# Tuning a minibinder against a bacterial DUF1203 domain-containing protein

The surface this binder covers on its target, a bacterial DUF1203 domain-containing protein, runs from a helix, across strands bearing several hydrophobic side chains, to a group of loops with both acidic and basic residues. The 75-residue helical minibinder lies over it mainly with its first two helices.

Target sequence: MKHNFQIKGIDRANIEHLFQLDEAELAQLDAVKMMVDHKPGFPCRVSLQDAEIGEEVLLFSYDHLKVASPYKGHSPVFVRQNATTAQPQINEVPVMLRHRLLSVRAFDEQAMMQTARTVKGEQLEDTIDELFDDAQIQFLQVHNAGPGCYNCAVERV

Starting binder: MSKEEFIKSALRMLKRFVEFLEELPPDDPEVEGLARGIRSVYNILEKHREELSEEQKREVKRFMKRYDRAIRRRR

Backbone model:
Amino acid sequence: MKHNFQIKGIDRANIEHLFQLDEAELAQLDAVKMMVDHKPGFPCRVSLQDAEIGEEVLLFSYDHLKVASPYKGHSPVFVRQNATTAQPQINEVPVMLRHRLLSVRAFDEQAMMQTARTVKGEQLEDTIDELFDDAQIQFLQVHNAGPGCYNCAVERV
Amino acid sequence: MSKEEFIKSALRMLKRFVEFLEELPPDDPEVEGLARGIRSVYNILEKHREELSEEQKREVKRFMKRYDRAIRRRR
């Protein structure tokens, strides 16, 4: 592996305020609370782990690319009420991602998408290393395959 | 927040989640979770049915038909 990377979930601090809101306040922010009734099916983007049956989660539109770019975007994401921010090690891929078909989107310094790859999650480490061979690529975003939901960001380290 | 603003927010949420569901690949692992979210928003709107205008009721019905079609395509 020629390049070091780190996968980043959503920092709980950025969305922690949502858990204090009632149903009407959440609706104003395009969010809804629900109980988890099956597993897998509610992958948390804060902990980068699937929620457990009986937990509360929020579903909301997360702005995963907040920049002045034609690629700015948002995606529905689940977040567990009691999630702790994931802290993957350098070059570590969370188990949640390894079992999925993924769309890996590569962006330059101006957040312009340069390329995208569809890969099995077990190939994600090698895919990240190959994409970072191009010095123009500054960061990656990982979605489920196709126009699927946002999972996480990948930074160079 | 007024009830009118709350209802508009719930309708916006319903629209956004249904539109996203329609774009997901048939085998996306999050289809069931998103479907649960859509039904949760629908339940909110049903609790306030008497406060919806006739146009808003038609809008809910239209998006729930789209939701049903999108779900059937994945079975």

None of these binders has been made or assayed, so every structure and outcome here is a prediction. Each trial is compared with the template, meaning the best design so far.

## Trial 1: Arg16→Leu

With Arg16→Leu, the modelled interaction gets much stronger, and the variant becomes the template. The arginine, on binder helix 1, forms a salt bridge with target Asp30. Leucine gives that up and settles against target Ser61, His74 and Pro76, while binder Phe17 and Phe20 extend their contacts. Covering this patch with a nonpolar side chain is probably worth more than the salt bridge, which has to compete with water.

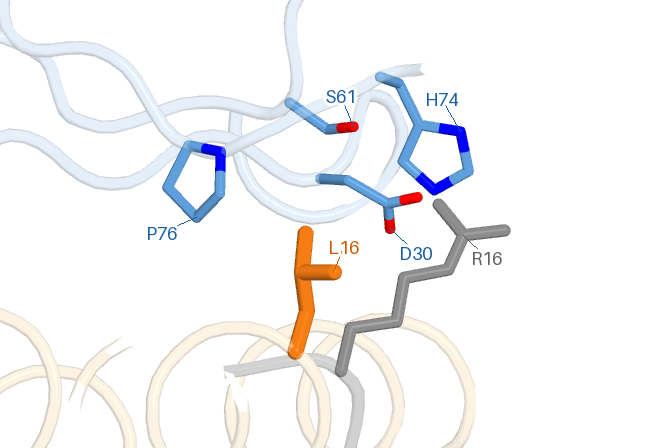
Arg16→Leu with target Asp30, Ser61, His74 and Pro76, the old side chain in gray, the new one in orange and target residues in blue. The close-ups each come from a single predicted structure, whose polar contacts are dashed; the text counts only contacts that most of the models share.

## Trial 2: Gly33→Ile and Leu34→Asp

The pair Gly33→Ile and Leu34→Asp underperforms badly in silico. In the template's helix 2, Gly33 makes a backbone hydrogen bond to target Gly41, and Leu34 rests on target Leu59. The variant cannot be placed reliably on the target, so its contacts are unknown. A branched side chain may obstruct the close backbone approach, and a carboxylate is a poor partner for leucine.

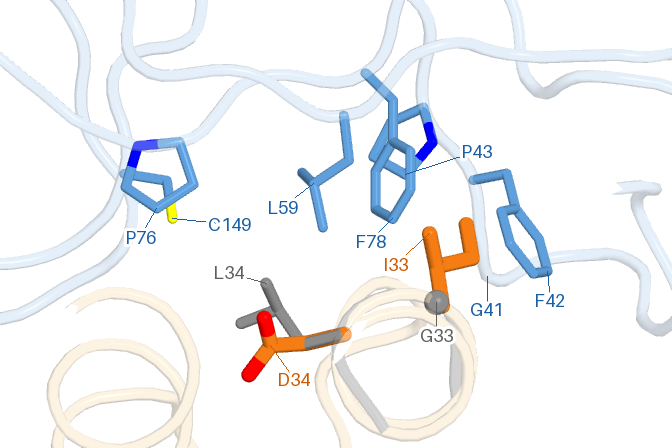
Gly33→Ile and Leu34→Asp, overlaid on the template's pose, with target Gly41, Phe42, Leu59 and Phe78.

## Trial 3: Ala10→Leu and Glu32→Tyr

Together, Ala10→Leu and Glu32→Tyr outperform the template in silico, and both are kept. Binder Leu10 just brushes target Ala27, where alanine has no lasting contact. Binder Tyr32 lies against target His38, as the glutamate does. An aromatic ring may suit the histidine better, but the contacts gain little and neither change is tested alone.

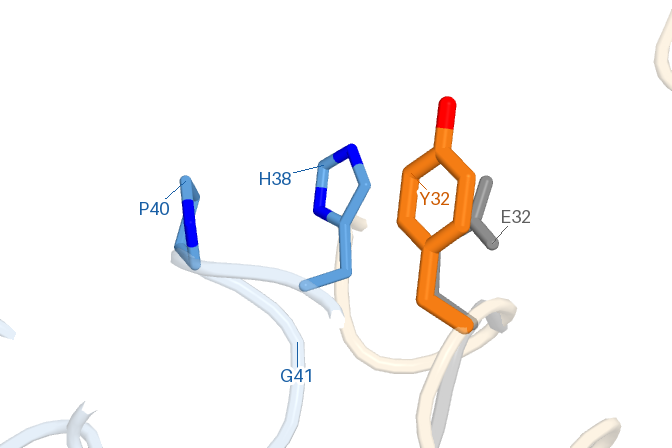
Glu32→Tyr beside target His38, Pro40 and Gly41.

## Trial 4: Met1→Pro, Phe6→Met, Ser9→Gly and Asp68→Glu

Combining Met1→Pro, Phe6→Met, Ser9→Gly and Asp68→Glu makes the modelled interaction stronger, and all four enter the template. Binder Pro1 sits against Ala24, Glu25 and Gln28 of the target helix, whereas Met1 reaches only Gln28. Binder Met6 keeps the contact with target Ala24 but loses Ala27. Binder position 9 stays marginal, and position 68 has no steady contact. Elsewhere, binder Leu10, Arg12 and Met13 gain contacts, so the changes together may seat helix 1 better.

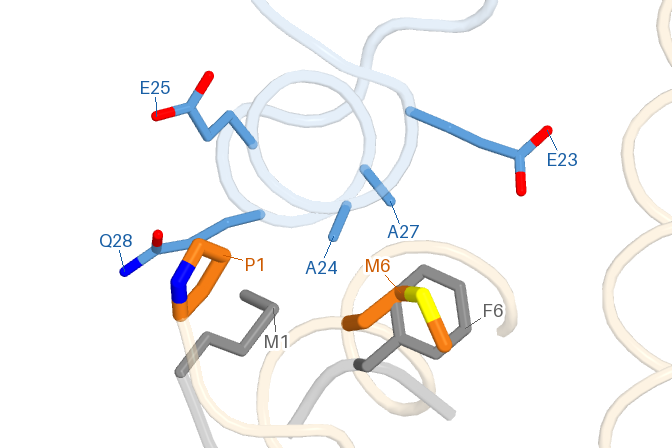
Met1→Pro and Phe6→Met with target Ala24, Glu25, Ala27 and Gln28.

## Trial 5: Leu16→Ala, Glu23→Gln, Gly33→Ala and Ser40→Thr

After the binder changes Leu16→Ala, Glu23→Gln, Gly33→Ala and Ser40→Thr, the modelled interaction gets weaker. Binder Ala16 falls short of target His74 and Pro76 and only grazes Ser61. Binder Ala33 touches target Phe42 and Phe78 but lacks glycine's hydrogen bond to Gly41. The other two positions behave much as before, making 16 and 33 the likelier causes.

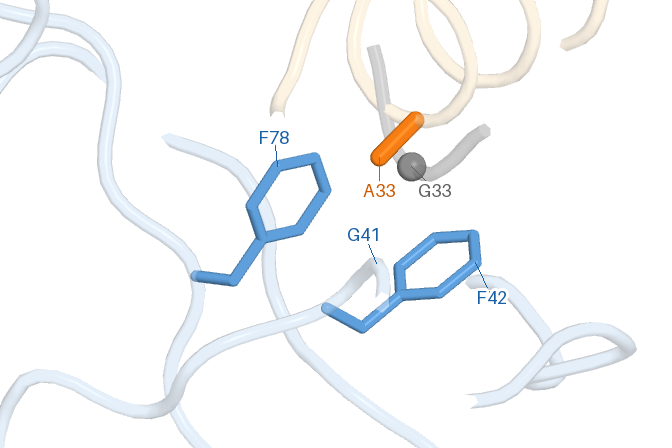
Gly33→Ala with target Gly41, Phe42 and Phe78.

## Trial 6: Met6→Phe

Reverting with Met6→Phe leaves the modelled interaction about the same, so methionine stays. The ring reaches target Glu23 and Ala27 as well as Ala24, to no evident benefit. Either hydrophobic side chain seems adequate, which suggests that trial 4 owes its gain to its other changes.

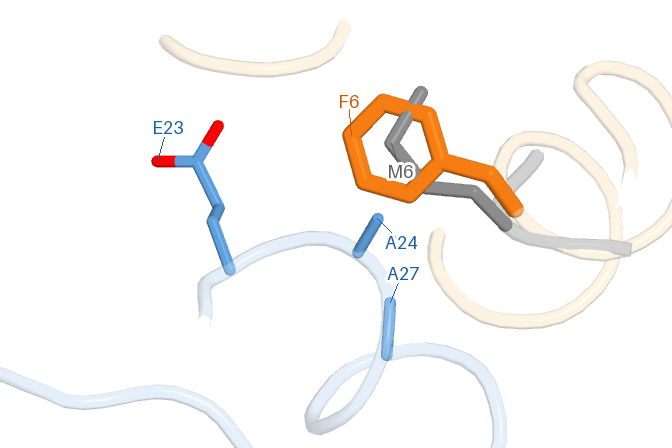
Met6→Phe with target Glu23, Ala24 and Ala27.

## Trial 7: Glu5→Pro

Glu5→Pro performs on a par with the template in silico and is not adopted. The new proline meets target Gln28 more fully than glutamate does, but binder Pro1 comes away from target Ala24, Glu25 and Gln28. The gain and loss may cancel.

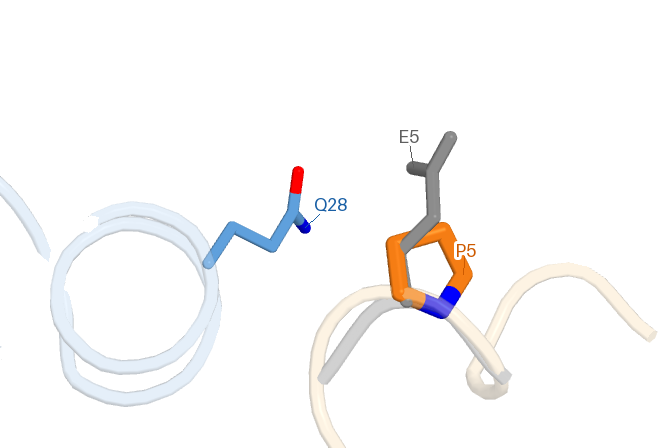
Glu5→Pro next to target Gln28.

## Trial 8: Met6→Gln and Arg12→His

A variant carrying Met6→Gln and Arg12→His underperforms in silico. Binder Gln6 still touches target Ala24. Binder Arg12 both hydrogen-bonds to the backbone of target Gln28 and forms a salt bridge with Asp30, while the shorter, mostly neutral histidine only hydrogen-bonds to Asp30. Binder Leu16 also slips off target His74 and Pro76. Losing arginine is a plausible cause, though a more polar position 6 may contribute.

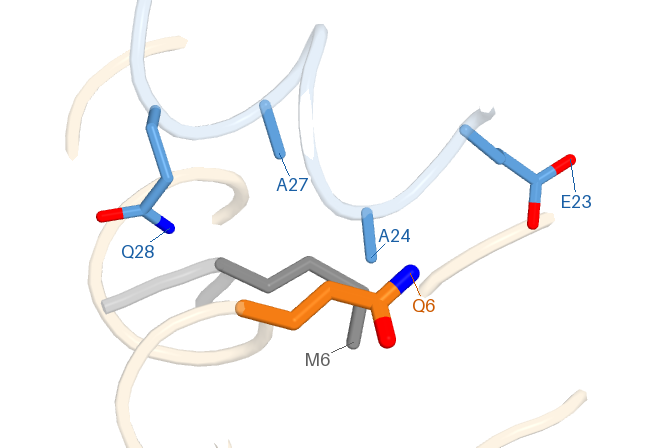
Met6→Gln with target Glu23, Ala24, Ala27 and Gln28.

## Trial 9: Met13→Arg and Pro25→Met

Met13→Arg with Pro25→Met makes the modelled interaction far weaker. Binder Met13 nestles among target Ala27, Asp30, Ala31 and Val32. Arginine pairs with that aspartate but abandons the nonpolar neighbours. In the binder's loop, Met25 touches target Leu101 where proline touches Ala145. Lost hydrophobic packing and a looser loop could both be responsible.

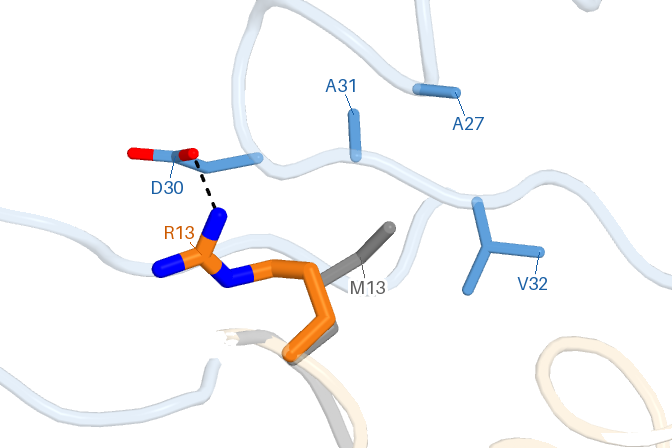
Met13→Arg with target Ala27, Asp30, Ala31 and Val32.

## Trial 10: Phe17→Leu

With Phe17→Leu, the modelled interaction hardly changes, and the template keeps phenylalanine. Leucine holds on to target Leu59 and Pro76 but no longer reaches Val32, and binder Met13 shifts toward target Leu59. A nonpolar side chain apparently serves here without being aromatic.

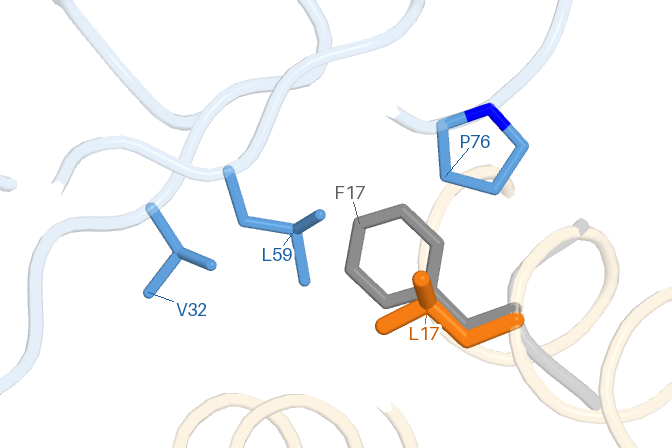
Phe17→Leu with target Val32, Leu59 and Pro76.

## Trial 11: Tyr32→His and Lys47→Asn

Tyr32→His plus Lys47→Asn roughly matches the template in silico, and neither is kept. Binder His32 still offers a ring to target His38. Binder Asn47 loses lysine's salt bridge to target Glu23, so that ion pair probably contributes little.

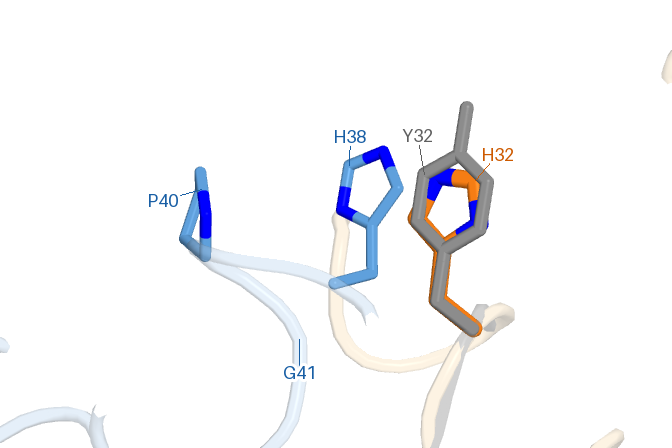
Tyr32→His beside target His38, Pro40 and Gly41.

## Trial 12: Pro1→Ser and Tyr32→Asp

When Pro1→Ser accompanies Tyr32→Asp, the modelled interaction gets weaker. Serine lacks proline's steady contact with the target helix. Binder Asp32 scarcely reaches target His38, which tyrosine lies against, and binder Leu16 and Phe17 lose packing too. Both changes remove a ring from the interface, and either could account for the decline.

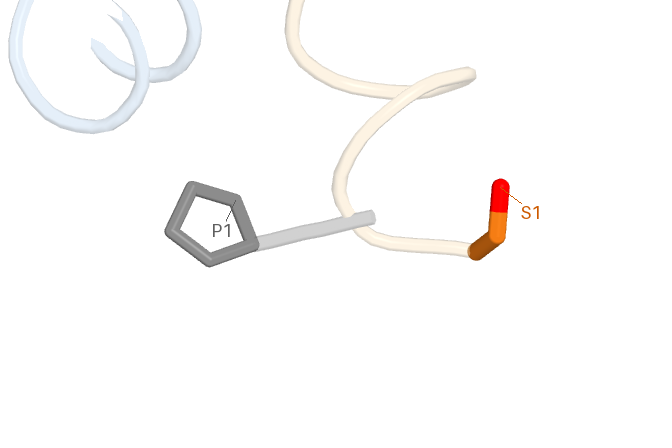
Pro1→Ser, with the old binder overlaid on the new pose and no target residue near enough to draw.

## Trial 13: Pro1→Met, Arg12→Tyr, Val41→Met and Lys47→Arg

The set Pro1→Met, Arg12→Tyr, Val41→Met and Lys47→Arg underperforms by a wide margin in silico. Binder Met1 retains only target Gln28. Binder Tyr12 hydrogen-bonds to target His74, giving up arginine's links to Gln28 and Asp30. Binder Met41, although larger than valine, merely skims target Val32, while Arg47 preserves the salt bridge to target Glu23. Several losses probably add up.

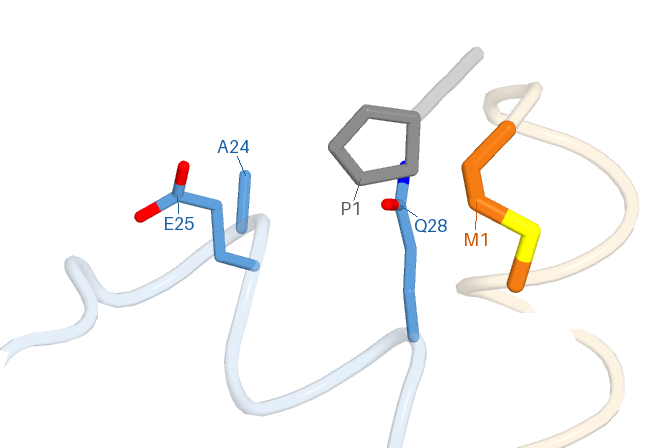
Pro1→Met with target Ala24, Glu25 and Gln28.

## Trial 14: Glu30→Asp and Gly33→His

Glu30→Asp and Gly33→His, both in binder helix 2, leave the modelled interaction much weaker. The aspartate keeps glutamate's salt bridges to target Arg45 and Arg100 and its hydrogen bond to Asn144, but touches Cys149 in place of Pro43 and Phe78. Binder His33 presses against target Pro40, Phe42, Pro43 and Phe78 without the backbone bond to Gly41. Since binder Leu16 and Phe17 also lose contacts, the added bulk may be levering the binder out of position.

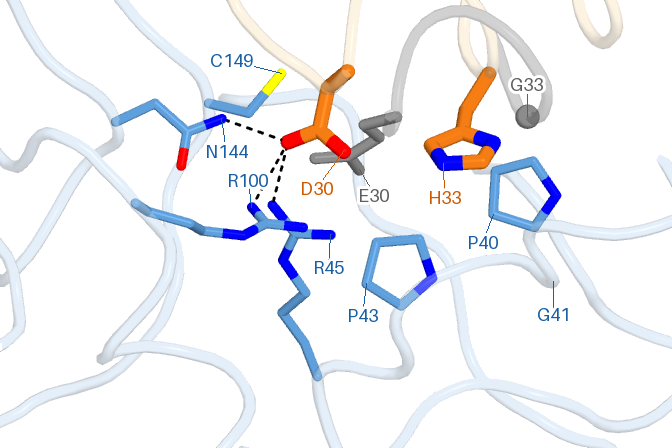
Glu30→Asp and Gly33→His with target Gly41, Pro43, Arg45, Arg100 and Asn144.

## Trial 15: Pro25→Val and Glu30→Tyr

Pairing Pro25→Val with Glu30→Tyr gives a design that strongly underperforms in silico. Binder Val25 has only a glancing contact with target Ala145. The tyrosine lies against target Pro43, Val77, Phe78 and Cys149 and hydrogen-bonds to the Phe78 backbone, but cannot replace glutamate's charge. Binder Asp28 also loses its salt bridge to target Arg100. The new packing seemingly fails to make up for the lost pairing with the target's arginines.

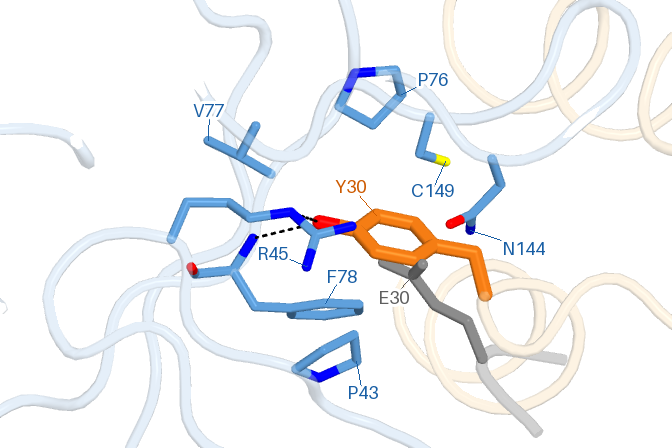
Glu30→Tyr with target Pro43, Arg45, Val77, Phe78 and Cys149.

## Trial 16: Phe20→Ala

After Phe20→Ala, the modelled interaction is essentially unchanged, and phenylalanine remains in the template. The ring spans target Ser75, Pro76, Pro147, Gly148 and Cys149, whereas alanine touches only Pro76. The contacts do not explain why so much packing is dispensable.

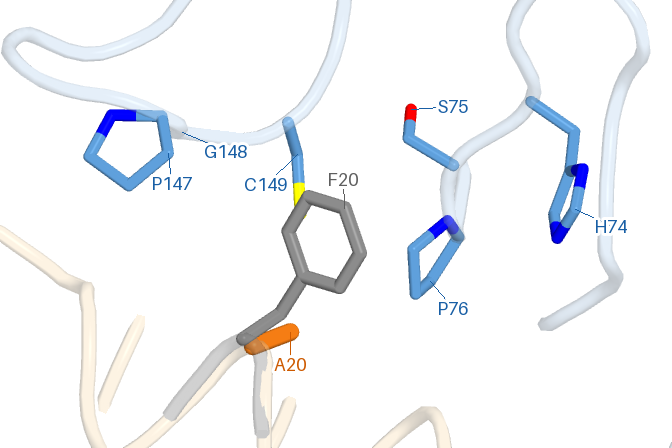
Phe20→Ala with target Ser75, Pro76, Pro147, Gly148 and Cys149.

## Trial 17: Gly9→Thr, Pro25→Leu, Asp28→Asn and Arg36→Glu

With Gly9→Thr, Pro25→Leu, Asp28→Asn and Arg36→Glu, the modelled interaction gets far weaker. Binder Thr9 meets target Ala27, Gln28 and Asp30 more fully than glycine, and position 25 moves from target Ala145 to Leu101. Binder Asn28 loses the salt bridge to target Arg100. Binder Glu36 still rests on target Met34 and Phe42 but puts a negative charge beside Asp37, arginine's former partner. Poorer charge matching is a likely cause, though it is not isolated.

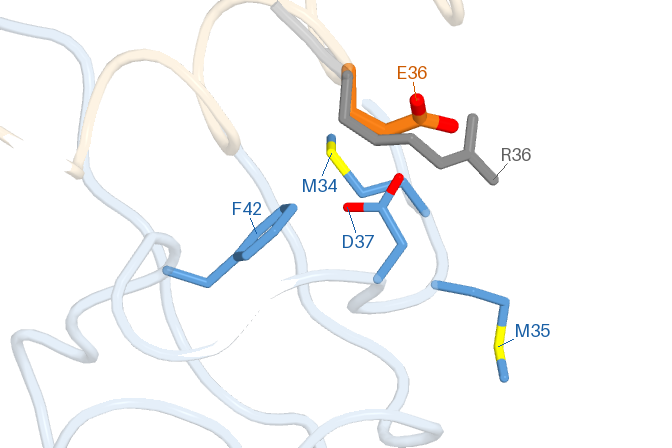
Arg36→Glu with target Met34, Met35, Asp37 and Phe42.

## The resulting design and what the predictions favor

The best design is the template from trial 4, which far outperforms the starting binder in silico. It carries Met1→Pro, Phe6→Met, Ser9→Gly, Ala10→Leu, Arg16→Leu, Glu32→Tyr and Asp68→Glu.

Final binder: PSKEEMIKGLLRMLKLFVEFLEELPPDDPEVYGLARGIRSVYNILEKHREELSEEQKREVKRFMKRYERAIRRRR

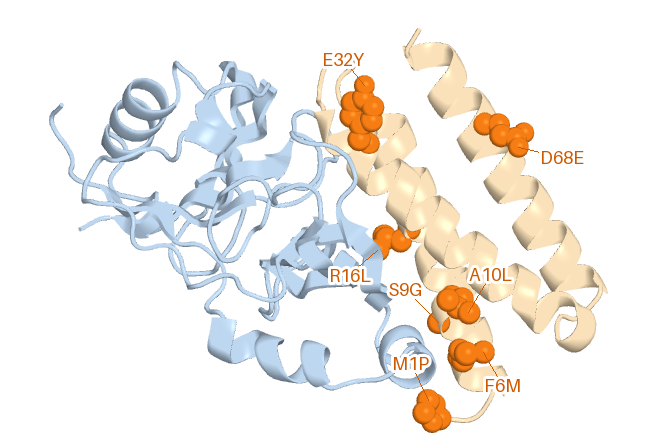
The final complex, with the target in pale blue, the binder in pale orange and side chains that differ from the start as orange spheres.

Along binder helix 1, the predictions favor a largely nonpolar face. The clearest evidence is for Leu16 against target Ser61, His74 and Pro76. Grouped changes also point to binder Pro1 on the target helix, Met13 beside target Ala31 and Val32, and Arg12 linking to target Gln28 and Asp30.

Around the binder's loop and helix 2, they favor complementary charges: Asp28 and Glu30 facing the target's arginines, and Arg36 facing target Asp37. They also favor binder Pro25, a ring at position 32 against target His38, and Gly33 for the backbone approach to target Gly41. Every variant replacing binder Pro25, Glu30 or Gly33 underperforms in silico, though always with other changes present.

There is room to vary the binder elsewhere: position 6 accepts methionine or phenylalanine, 17 phenylalanine or leucine, and 20 even alanine, while the salt bridge from 47 appears optional. The predictions argue against charged side chains at the nonpolar positions 13, 16 and 34, anything larger than glycine at 33, and removing or reversing the charges at 12, 28, 30 and 36.